How does a nanobody grip a surface where greasy side chains lie among charged and polar ones? It has to cover the first kind without stripping the second of water and leaving them unpartnered. That is the problem posed by this site on a bacterial CENP-V/GFA domain-containing protein, built from helices, strands and loops.

Target: MIDKDNNQGQCSCGEIQYELTESPMFVHCCHCTWCQKETGSAFAINALIEAANIQLVKGYPEIIQTPTNSGAGQDIIRCPSCKTALWSNYGAAKKAVCFVRVGTLNNPSCCPPDIHIFTSTKQSWVPLDNSVPVMTEYYQRSKFWPDESIARYKHAINAELERNNE

Starting nanobody: QVQLVESGGGLVQAEGSLRLSCLVSGDSLDDYVLGWYRQAPGKQREFVARINFSDRTSYADSVRGRFTISKDNSKKTLYLQMGSLQPEDTAVYYCRLYGLGDYWGQGTQVTVSS

This is the structural model for those sequences.
Amino acid sequence: MIDKDNNQGQCSCGEIQYELTESPMFVHCCHCTWCQKETGSAFAINALIEAANIQLVKGYPEIIQTPTNSGAGQDIIRCPSCKTALWSNYGAAKKAVCFVRVGTLNNPSCCPPDIHIFTSTKQSWVPLDNSVPVMTEYYQRSKFWPDESIARYKHAINAELERNNE
Amino acid sequence: QVQLVESGGGLVQAEGSLRLSCLVSGDSLDDYVLGWYRQAPGKQREFVARINFSDRTSYADSVRGRFTISKDNSKKTLYLQMGSLQPEDTAVYYCRLYGLGDYWGQGTQVTVSS
Repeated sequence: MIDKDNNQGQCSCGEIQYELTESPMFVHCCHCTWCQKETGSAFAINALIEAANIQLVKGYPEIIQTPTNSGAGQDIIRCPSCKTALWSNYGAAKKAVCFVRVGTLNNPSCCPPDIHIFTSTKQSWVPLDNSVPVMTEYYQRSKFWPDESIARYKHAINAELERNNE
Repeated sequence: QVQLVESGGGLVQAEGSLRLSCLVSGDSLDDYVLGWYRQAPGKQREFVARINFSDRTSYADSVRGRFTISKDNSKKTLYLQMGSLQPEDTAVYYCRLYGLGDYWGQGTQVTVSS
């Protein structure tokens, strides 16, 4: 059961409002250079959730195809007026799983990171402690995710493959 | 960092067989849907075979019954056994690990002579 007081988010101008209908599967703090450039910050905090569990409550966001270091690209969902990035779709999971920008939640403190990734490019002045795993690059999800989150992820990916007649 | 290295390609006569291997380093196969794709000259990359999370396999119609996808988790290796090869199977073959991340190998050439 999700906490309804902590599941709502919006862009800076309020024209786009959304709701998460489940808690996130896992929360990343990503220190890679792409995330630093895209956000203009030292890192990006993304809550991973099934696309089906993001409900648009108000407005019509735009989809901006954005280059990535891998060349595969990423779709960033933004407010058309204030350009706040709300969530993104990455790679082959783009219609199955979304990366919600935690900072756009009305109460972002409800989604602290479960893991730090790509710390090989972490800004040296950002201290970390051992309260959650710290990975120099990426990681094996089955080793760190709760069993329930793994099951949700696999279900979402399989459903996407079935929609694509695979 | 996740890296995929294909091997086992080469030149083979029609009706021959090849076994492709894809060695994965930097991660486990368990977190991904595993696949083989191919690209013939002047054509778009196309799906060949896949193992999903339920270990269910899928094949393109053009290769069903002739190709077999398999994996060995202990060796971190994905395989494609190709039998009854025909000249139209000539292509660069790519392995793919697909899920939240989407990783491709650099490809291995398979050439089937008539």

Structures and effects on binding alike come from computational prediction, and none is measured. Residues are numbered sequentially along each chain, not by an antibody scheme. Each round mutates the best design so far and is compared with it, and mutations carry forward only where stated.

In the model, does L100K tighten or loosen the complex? The binder's Leu100, in CDR3, nestles against target Leu48, Val97, Phe99, Arg141, Trp145 and Tyr153, and its backbone hydrogen-bonds to Tyr153.

Prediction: It loosens the complex greatly, leaving no reliable pose. Lysine probably brings a charge into a largely hydrophobic pocket, beside the already positive target Arg141.

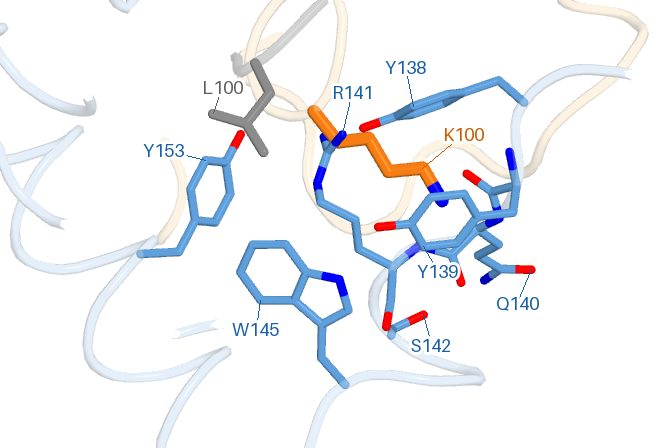
L100K overlaid on the earlier pose near target Arg141, Trp145 and Tyr153, with the old side chain gray, the new orange and target residues blue. Only one of the repeated predictions is pictured each time, with dashes for its possible hydrogen bonds; the description keeps to bonds found in a majority of the models.

Would R50Y and F53W, both in CDR2, be worth keeping? Arg50 touches target Leu161 and forms a salt bridge with Glu166, while Phe53 lies against target Tyr153, Lys154 and Ile157.

Prediction: No, modelled binding declines sharply, and the binder cannot be placed with confidence. The lost salt bridge or the bulkier indole could be responsible.

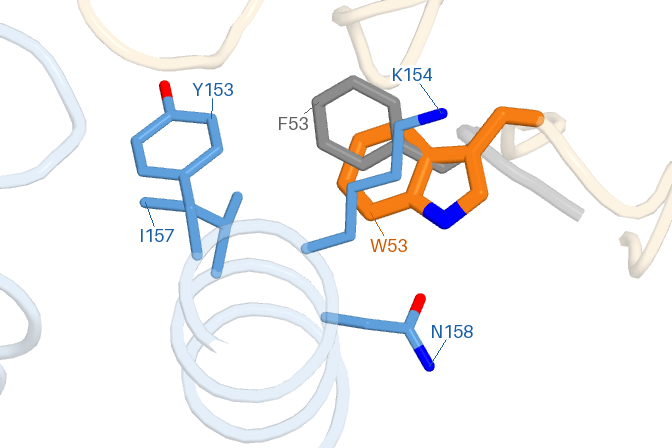
F53W beside target Tyr153, Lys154 and Ile157.

Is binding lost with S28I, F53R and G99F? Ser28 in CDR1 hydrogen-bonds to target Gln140, Phe53 covers the target helix around Ile157, and Gly99 in CDR3 grazes target Ala92, Ala93, Tyr153 and Ile157.

Prediction: Yes, expected binding falls steeply, with no convincing complex. Arginine may be repelled by target Lys154, and phenylalanine may not fit where glycine does, but the effects cannot be separated.

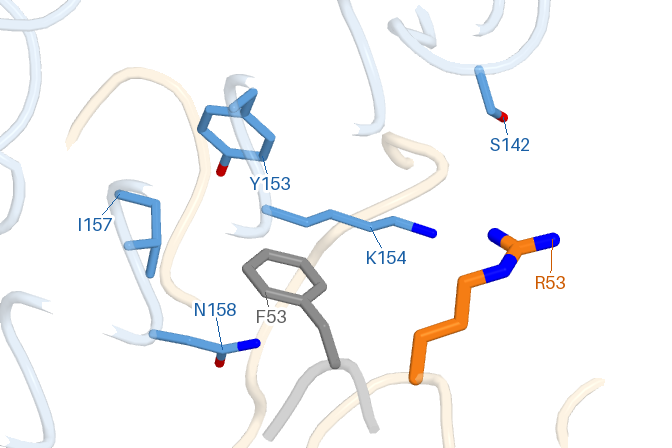
F53R overlaid on the earlier pose, near target Tyr153, Lys154 and Ile157.

How do S28T, D31P and Y98E affect recognition of the target? Ser28 contacts target Gln140, nearby Asp31 hydrogen-bonds to target Arg141, Ser142 and Tyr153, and Tyr98 in CDR3 touches target Ala92 and Leu161.

Prediction: Recognition suffers badly, and the model finds no dependable arrangement. Proline lacks both the carboxylate and the backbone NH of aspartate, so it could dismantle that hydrogen-bond network. Losing the tyrosine ring may also hurt.

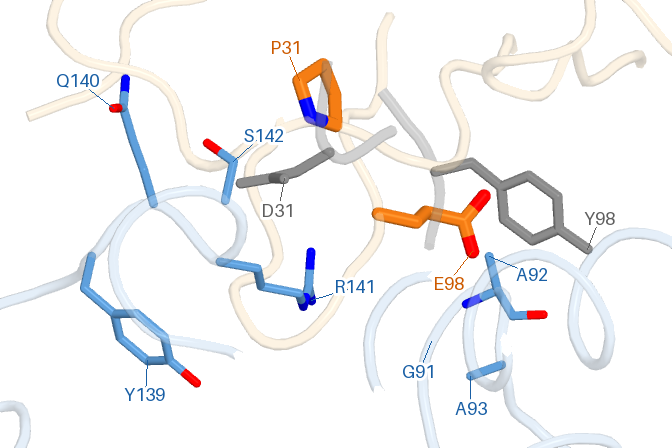
D31P and Y98E with target Ala92, Arg141 and Ser142.

Does S54D disrupt association with the target? Ser54, in CDR2, only brushes target Asn158.

Prediction: No, modelled association is promoted, and S54D carries forward. Asp54 forms a salt bridge with target Lys154, a likely source of the gain. Elsewhere, binder Asp27, Asp30 and Asn52 pick up contacts with target Tyr138, Gln140 and Asn158 respectively, while binder Arg50 gives up its packing and salt bridge.

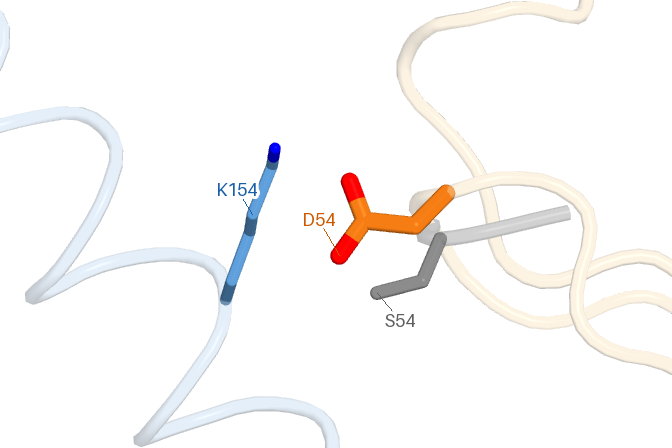
S54D beside target Lys154, with the old binder overlaid on the new pose.

Do G99K and L100D tighten or loosen the complex? Gly99 sits lightly against target Tyr153 and Ile157, and Leu100 occupies the pocket lined by target Leu48, Val97 and Phe99.

Prediction: They loosen it severely, and no trustworthy pose emerges. Burying aspartate is probably costly, as burying lysine seems to be, although the long side chain at position 99 may contribute.

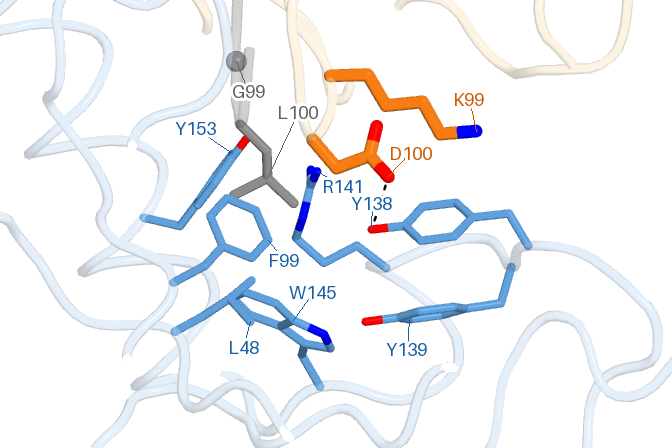
G99K and L100D among target Leu48, Phe99, Arg141 and Tyr153.

Would Y32A and G101M be worth adopting? Tyr32 in CDR1 makes glancing contact with target Arg141, as Gly101 in CDR3 does with target Tyr90.

Prediction: No, computed binding declines. Met101 rests on target Tyr90, but Ala32 has no steady partner, and among other shifts the backbone of binder Asp31 loses its hydrogen bond to target Tyr153. Tyr32 may support the shape of CDR1, or Gly101 may give CDR3 needed flexibility.

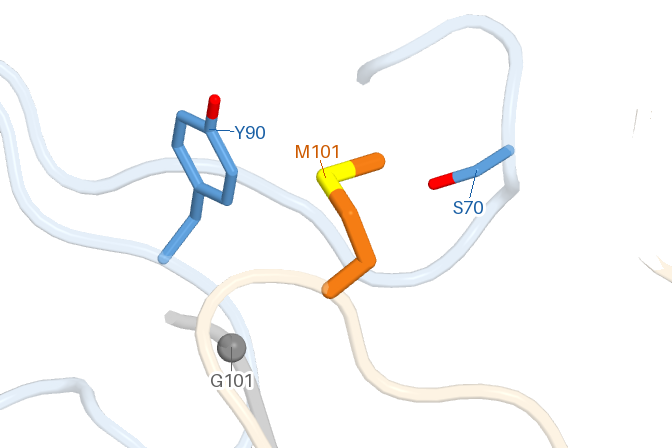
G101M near target Ser70 and Tyr90.

Is binding lost with Y98N and L100S? Tyr98 now lies along target Ile157, Glu160 and Leu161, and Leu100 fills the hydrophobic pocket.

Prediction: Yes, modelled binding drops heavily, and the binder's position becomes uncertain. Serine is plausibly too small and polar for the pocket, but this round cannot show what asparagine does by itself.

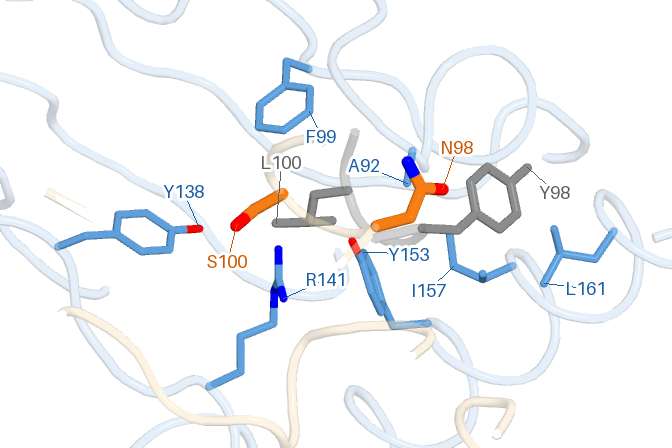
Y98N and L100S with target Phe99, Tyr153, Ile157 and Leu161.

What do F53M and D102E do to recognition? Phe53 presses on target Tyr153, Lys154 and Ile157, while Asp102 in CDR3 skims target Tyr90, Gly91 and Ala92.

Prediction: Recognition suffers in the model. Met53 keeps the same partners and Glu102 reaches target Ala92, but the contacts that binder Asp27, Asp30 and Asn52 gained with S54D disappear. A flexible methionine may seat the binder less firmly than a flat ring, though D102E could share the blame.

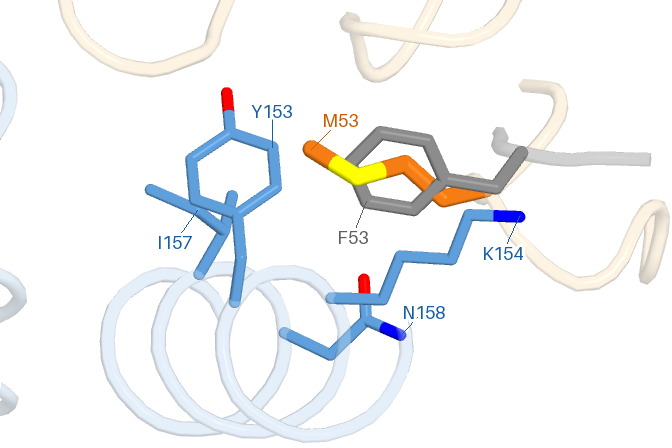
F53M against target Tyr153, Lys154 and Ile157.

Do D30E and Y98N disrupt association? Asp30 in CDR1 hydrogen-bonds to target Gln140, and Tyr98 covers target Ile157, Glu160 and Leu161.

Prediction: No, computed association improves, and both mutations carry forward. Glu30 leans on target Gln140, and Asn98 hydrogen-bonds to target Lys95 and Glu160. Binder Gly99 and Asp102 add backbone hydrogen bonds to target Lys95 and Tyr90 respectively. Polar contacts apparently can replace the ring's packing, which points to serine as the main trouble in the earlier Y98N and L100S pair.

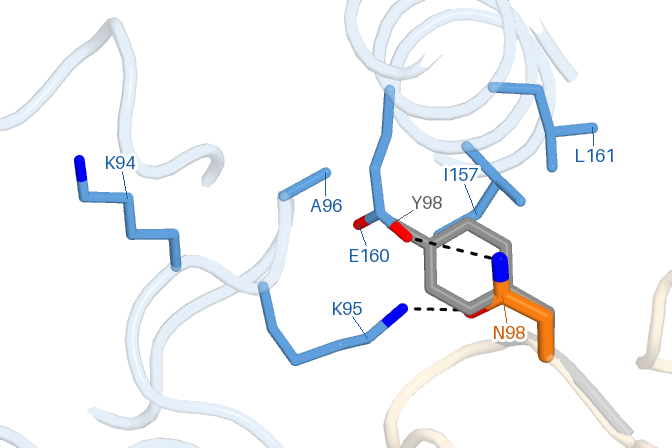
Y98N near target Lys95, Ile157, Glu160 and Leu161.

Do R96E, N98Y and L100I, all in CDR3, tighten or loosen the complex? Arg96 forms a salt bridge with target Glu166, Asn98 bonds to target Lys95 and Glu160, and Leu100 sits in the pocket.

Prediction: They tighten the modelled complex, and all three are kept. Glu96 has no steady target contact. The restored Tyr98 regains its packing and now also hydrogen-bonds to target Glu160 and Asn164. Ile100 touches target Val97, Phe99 and Arg141 and retains the backbone bond to Tyr153. Tyrosine's combination of ring and hydroxyl may help, but no single mutation can be credited.

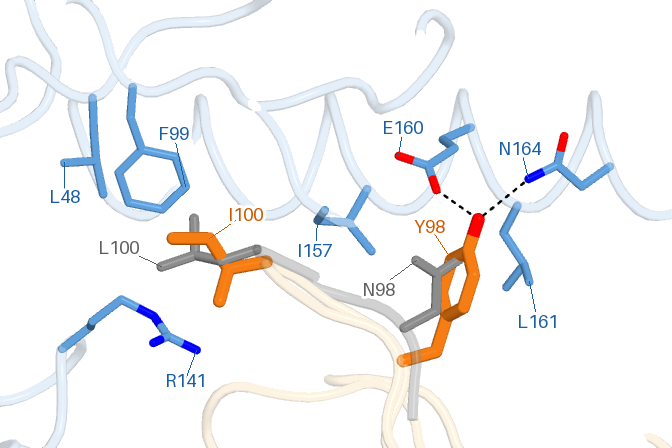
N98Y and L100I with target Phe99, Arg141, Glu160 and Asn164.

Would L29I and I100L be worth keeping? Leu29 in CDR1 has no lasting contact with the target, whereas Ile100 meets target Val97, Phe99 and Arg141.

Prediction: No, expected binding declines sharply. Ile29 still has no steady partner, and Leu100 recovers packing against target Leu48 and Tyr153, so the contacts do not explain the result. Since leucine serves at position 100 in earlier designs, a disturbance of CDR1 by Ile29 is one possibility.

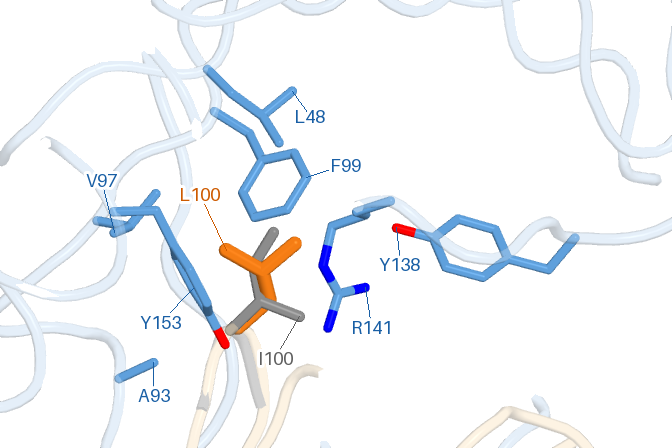
I100L among target Leu48, Val97, Phe99 and Tyr153.

Is binding lost with S28F, Y98F and Y103K? Ser28 touches target Gln140, Tyr98 hydrogen-bonds to target Glu160 and Asn164, and Tyr103 in CDR3 has no steady target partner.

Prediction: Yes, modelled binding falls a long way. Phe28 lies on target Tyr139 and Gln140, and Lys103 grazes target Ala72. Phe98 keeps its packing but loses the hydrogen bonds. The salt bridge from binder Asp27 to target Arg141 also goes, as does the bond from binder Ile100 to target Tyr153, so the missing hydroxyl may be only part of the cause.

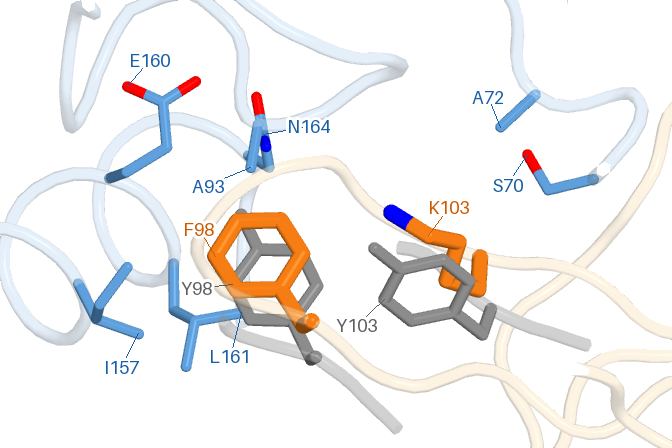
Y98F and Y103K with target Ala72, Glu160 and Asn164.

How well does the binder recognise the target with F53R and R56D? Phe53 rests on target Tyr153, Lys154, Ile157 and Asn158, while Arg56, also in CDR2, makes no consistent contact.

Prediction: Recognition suffers greatly, with no credible pose. Both variants carrying Arg53 fare badly, which suggests that this helical patch disfavors a positive charge, although neither tests it alone.

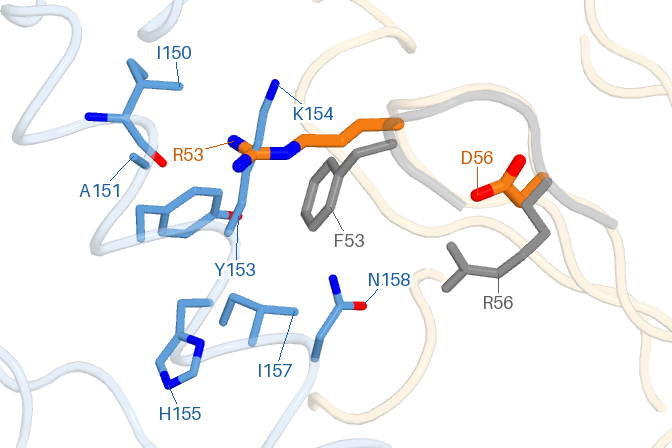
F53R and R56D overlaid on the earlier pose, near target Tyr153, Lys154 and Ile157.

Do G99Y and D102E disrupt association? The Gly99 backbone hydrogen-bonds to target Lys95, which binder Asp102 only just reaches.

Prediction: Yes, association is badly disrupted, and the model cannot settle on a complex. Every replacement of Gly99 accompanies a large loss, always alongside other mutations. The loop may need glycine's small size or backbone freedom.

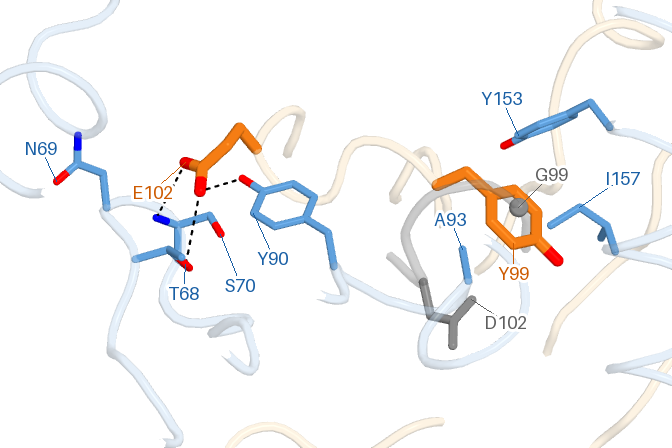
G99Y and D102E near target Tyr90, Tyr153 and Ile157.

Does I100V tighten or loosen the complex? Ile100 fits against target Val97, Phe99 and Arg141.

Prediction: It loosens the complex drastically, leaving no reliable placement. Valine is only one carbon smaller, so hydrophobic character alone appears insufficient. The side chain probably has to reach far enough into the pocket.

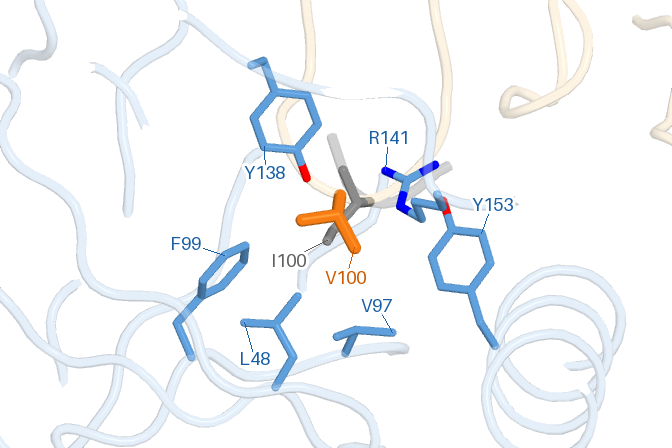
I100V among target Val97, Phe99 and Arg141.

Would Y32Q and F53Y be worth adopting? Tyr32 brushes target Arg141, and Phe53 lies on the helix bearing target Lys154 and Ile157.

Prediction: No, computed binding declines steeply, and the pose is uncertain. The added hydroxyl may be hard to accommodate against the helix, or CDR1 may miss the Tyr32 ring, as the Y32A round also suggests.

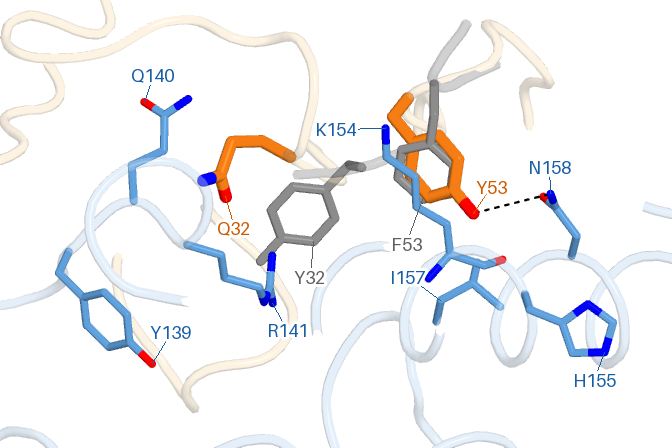
Y32Q and F53Y with target Arg141, Lys154 and Ile157.

Is binding lost with E30K? In the best design so far, Glu30 hydrogen-bonds to target Gln140.

Prediction: Yes, expected binding drops severely, and no convincing complex forms. Aspartate and glutamate are both tolerated here, so charge reversal is the likely cause, weakening the acidic character of a loop that faces target Arg141.

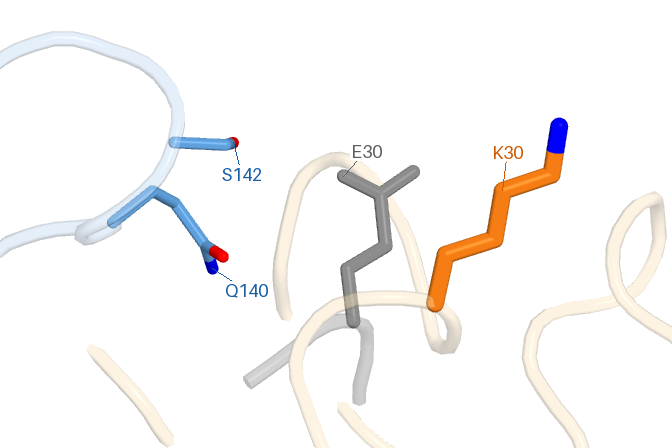
E30K near target Gln140 and Ser142.

The best design overall comes from the eleventh round. It differs from the start by D30E, S54D, R96E and L100I, has a confidently modelled interface, and is predicted to bind far better.

Final nanobody: QVQLVESGGGLVQAEGSLRLSCLVSGDSLEDYVLGWYRQAPGKQREFVARINFDDRTSYADSVRGRFTISKDNSKKTLYLQMGSLQPEDTAVYYCELYGIGDYWGQGTQVTVSS

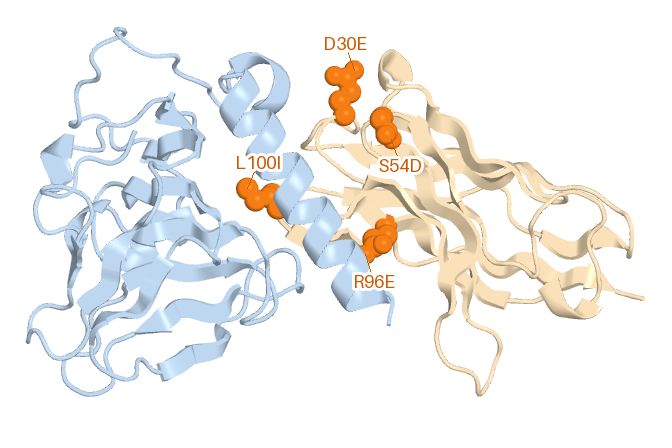
The whole final complex, with the target pale blue, the binder pale orange and side chains that differ from the start as orange spheres.

What, then, does this target want? The predictions favor isoleucine or leucine at binder position 100, reaching target Val97 and Phe99 while the backbone bonds to target Tyr153. Along the target helix, they favor Phe53 for packing, Asp54 to pair with target Lys154, and a residue at position 98 that can hydrogen-bond to target Glu160, with tyrosine supplying packing as well. They also favor an acidic CDR1, in which Asp27, Glu30 and Asp31 engage target Gln140, Arg141 and Ser142.

The clearest things to avoid, each tested alone, are lysine or valine at binder position 100 and lysine at position 30. With less certainty, because the mutations come in groups, the predictions also favor leaving binder Leu29, Asp31, Tyr32, Phe53 and Gly99 as they are.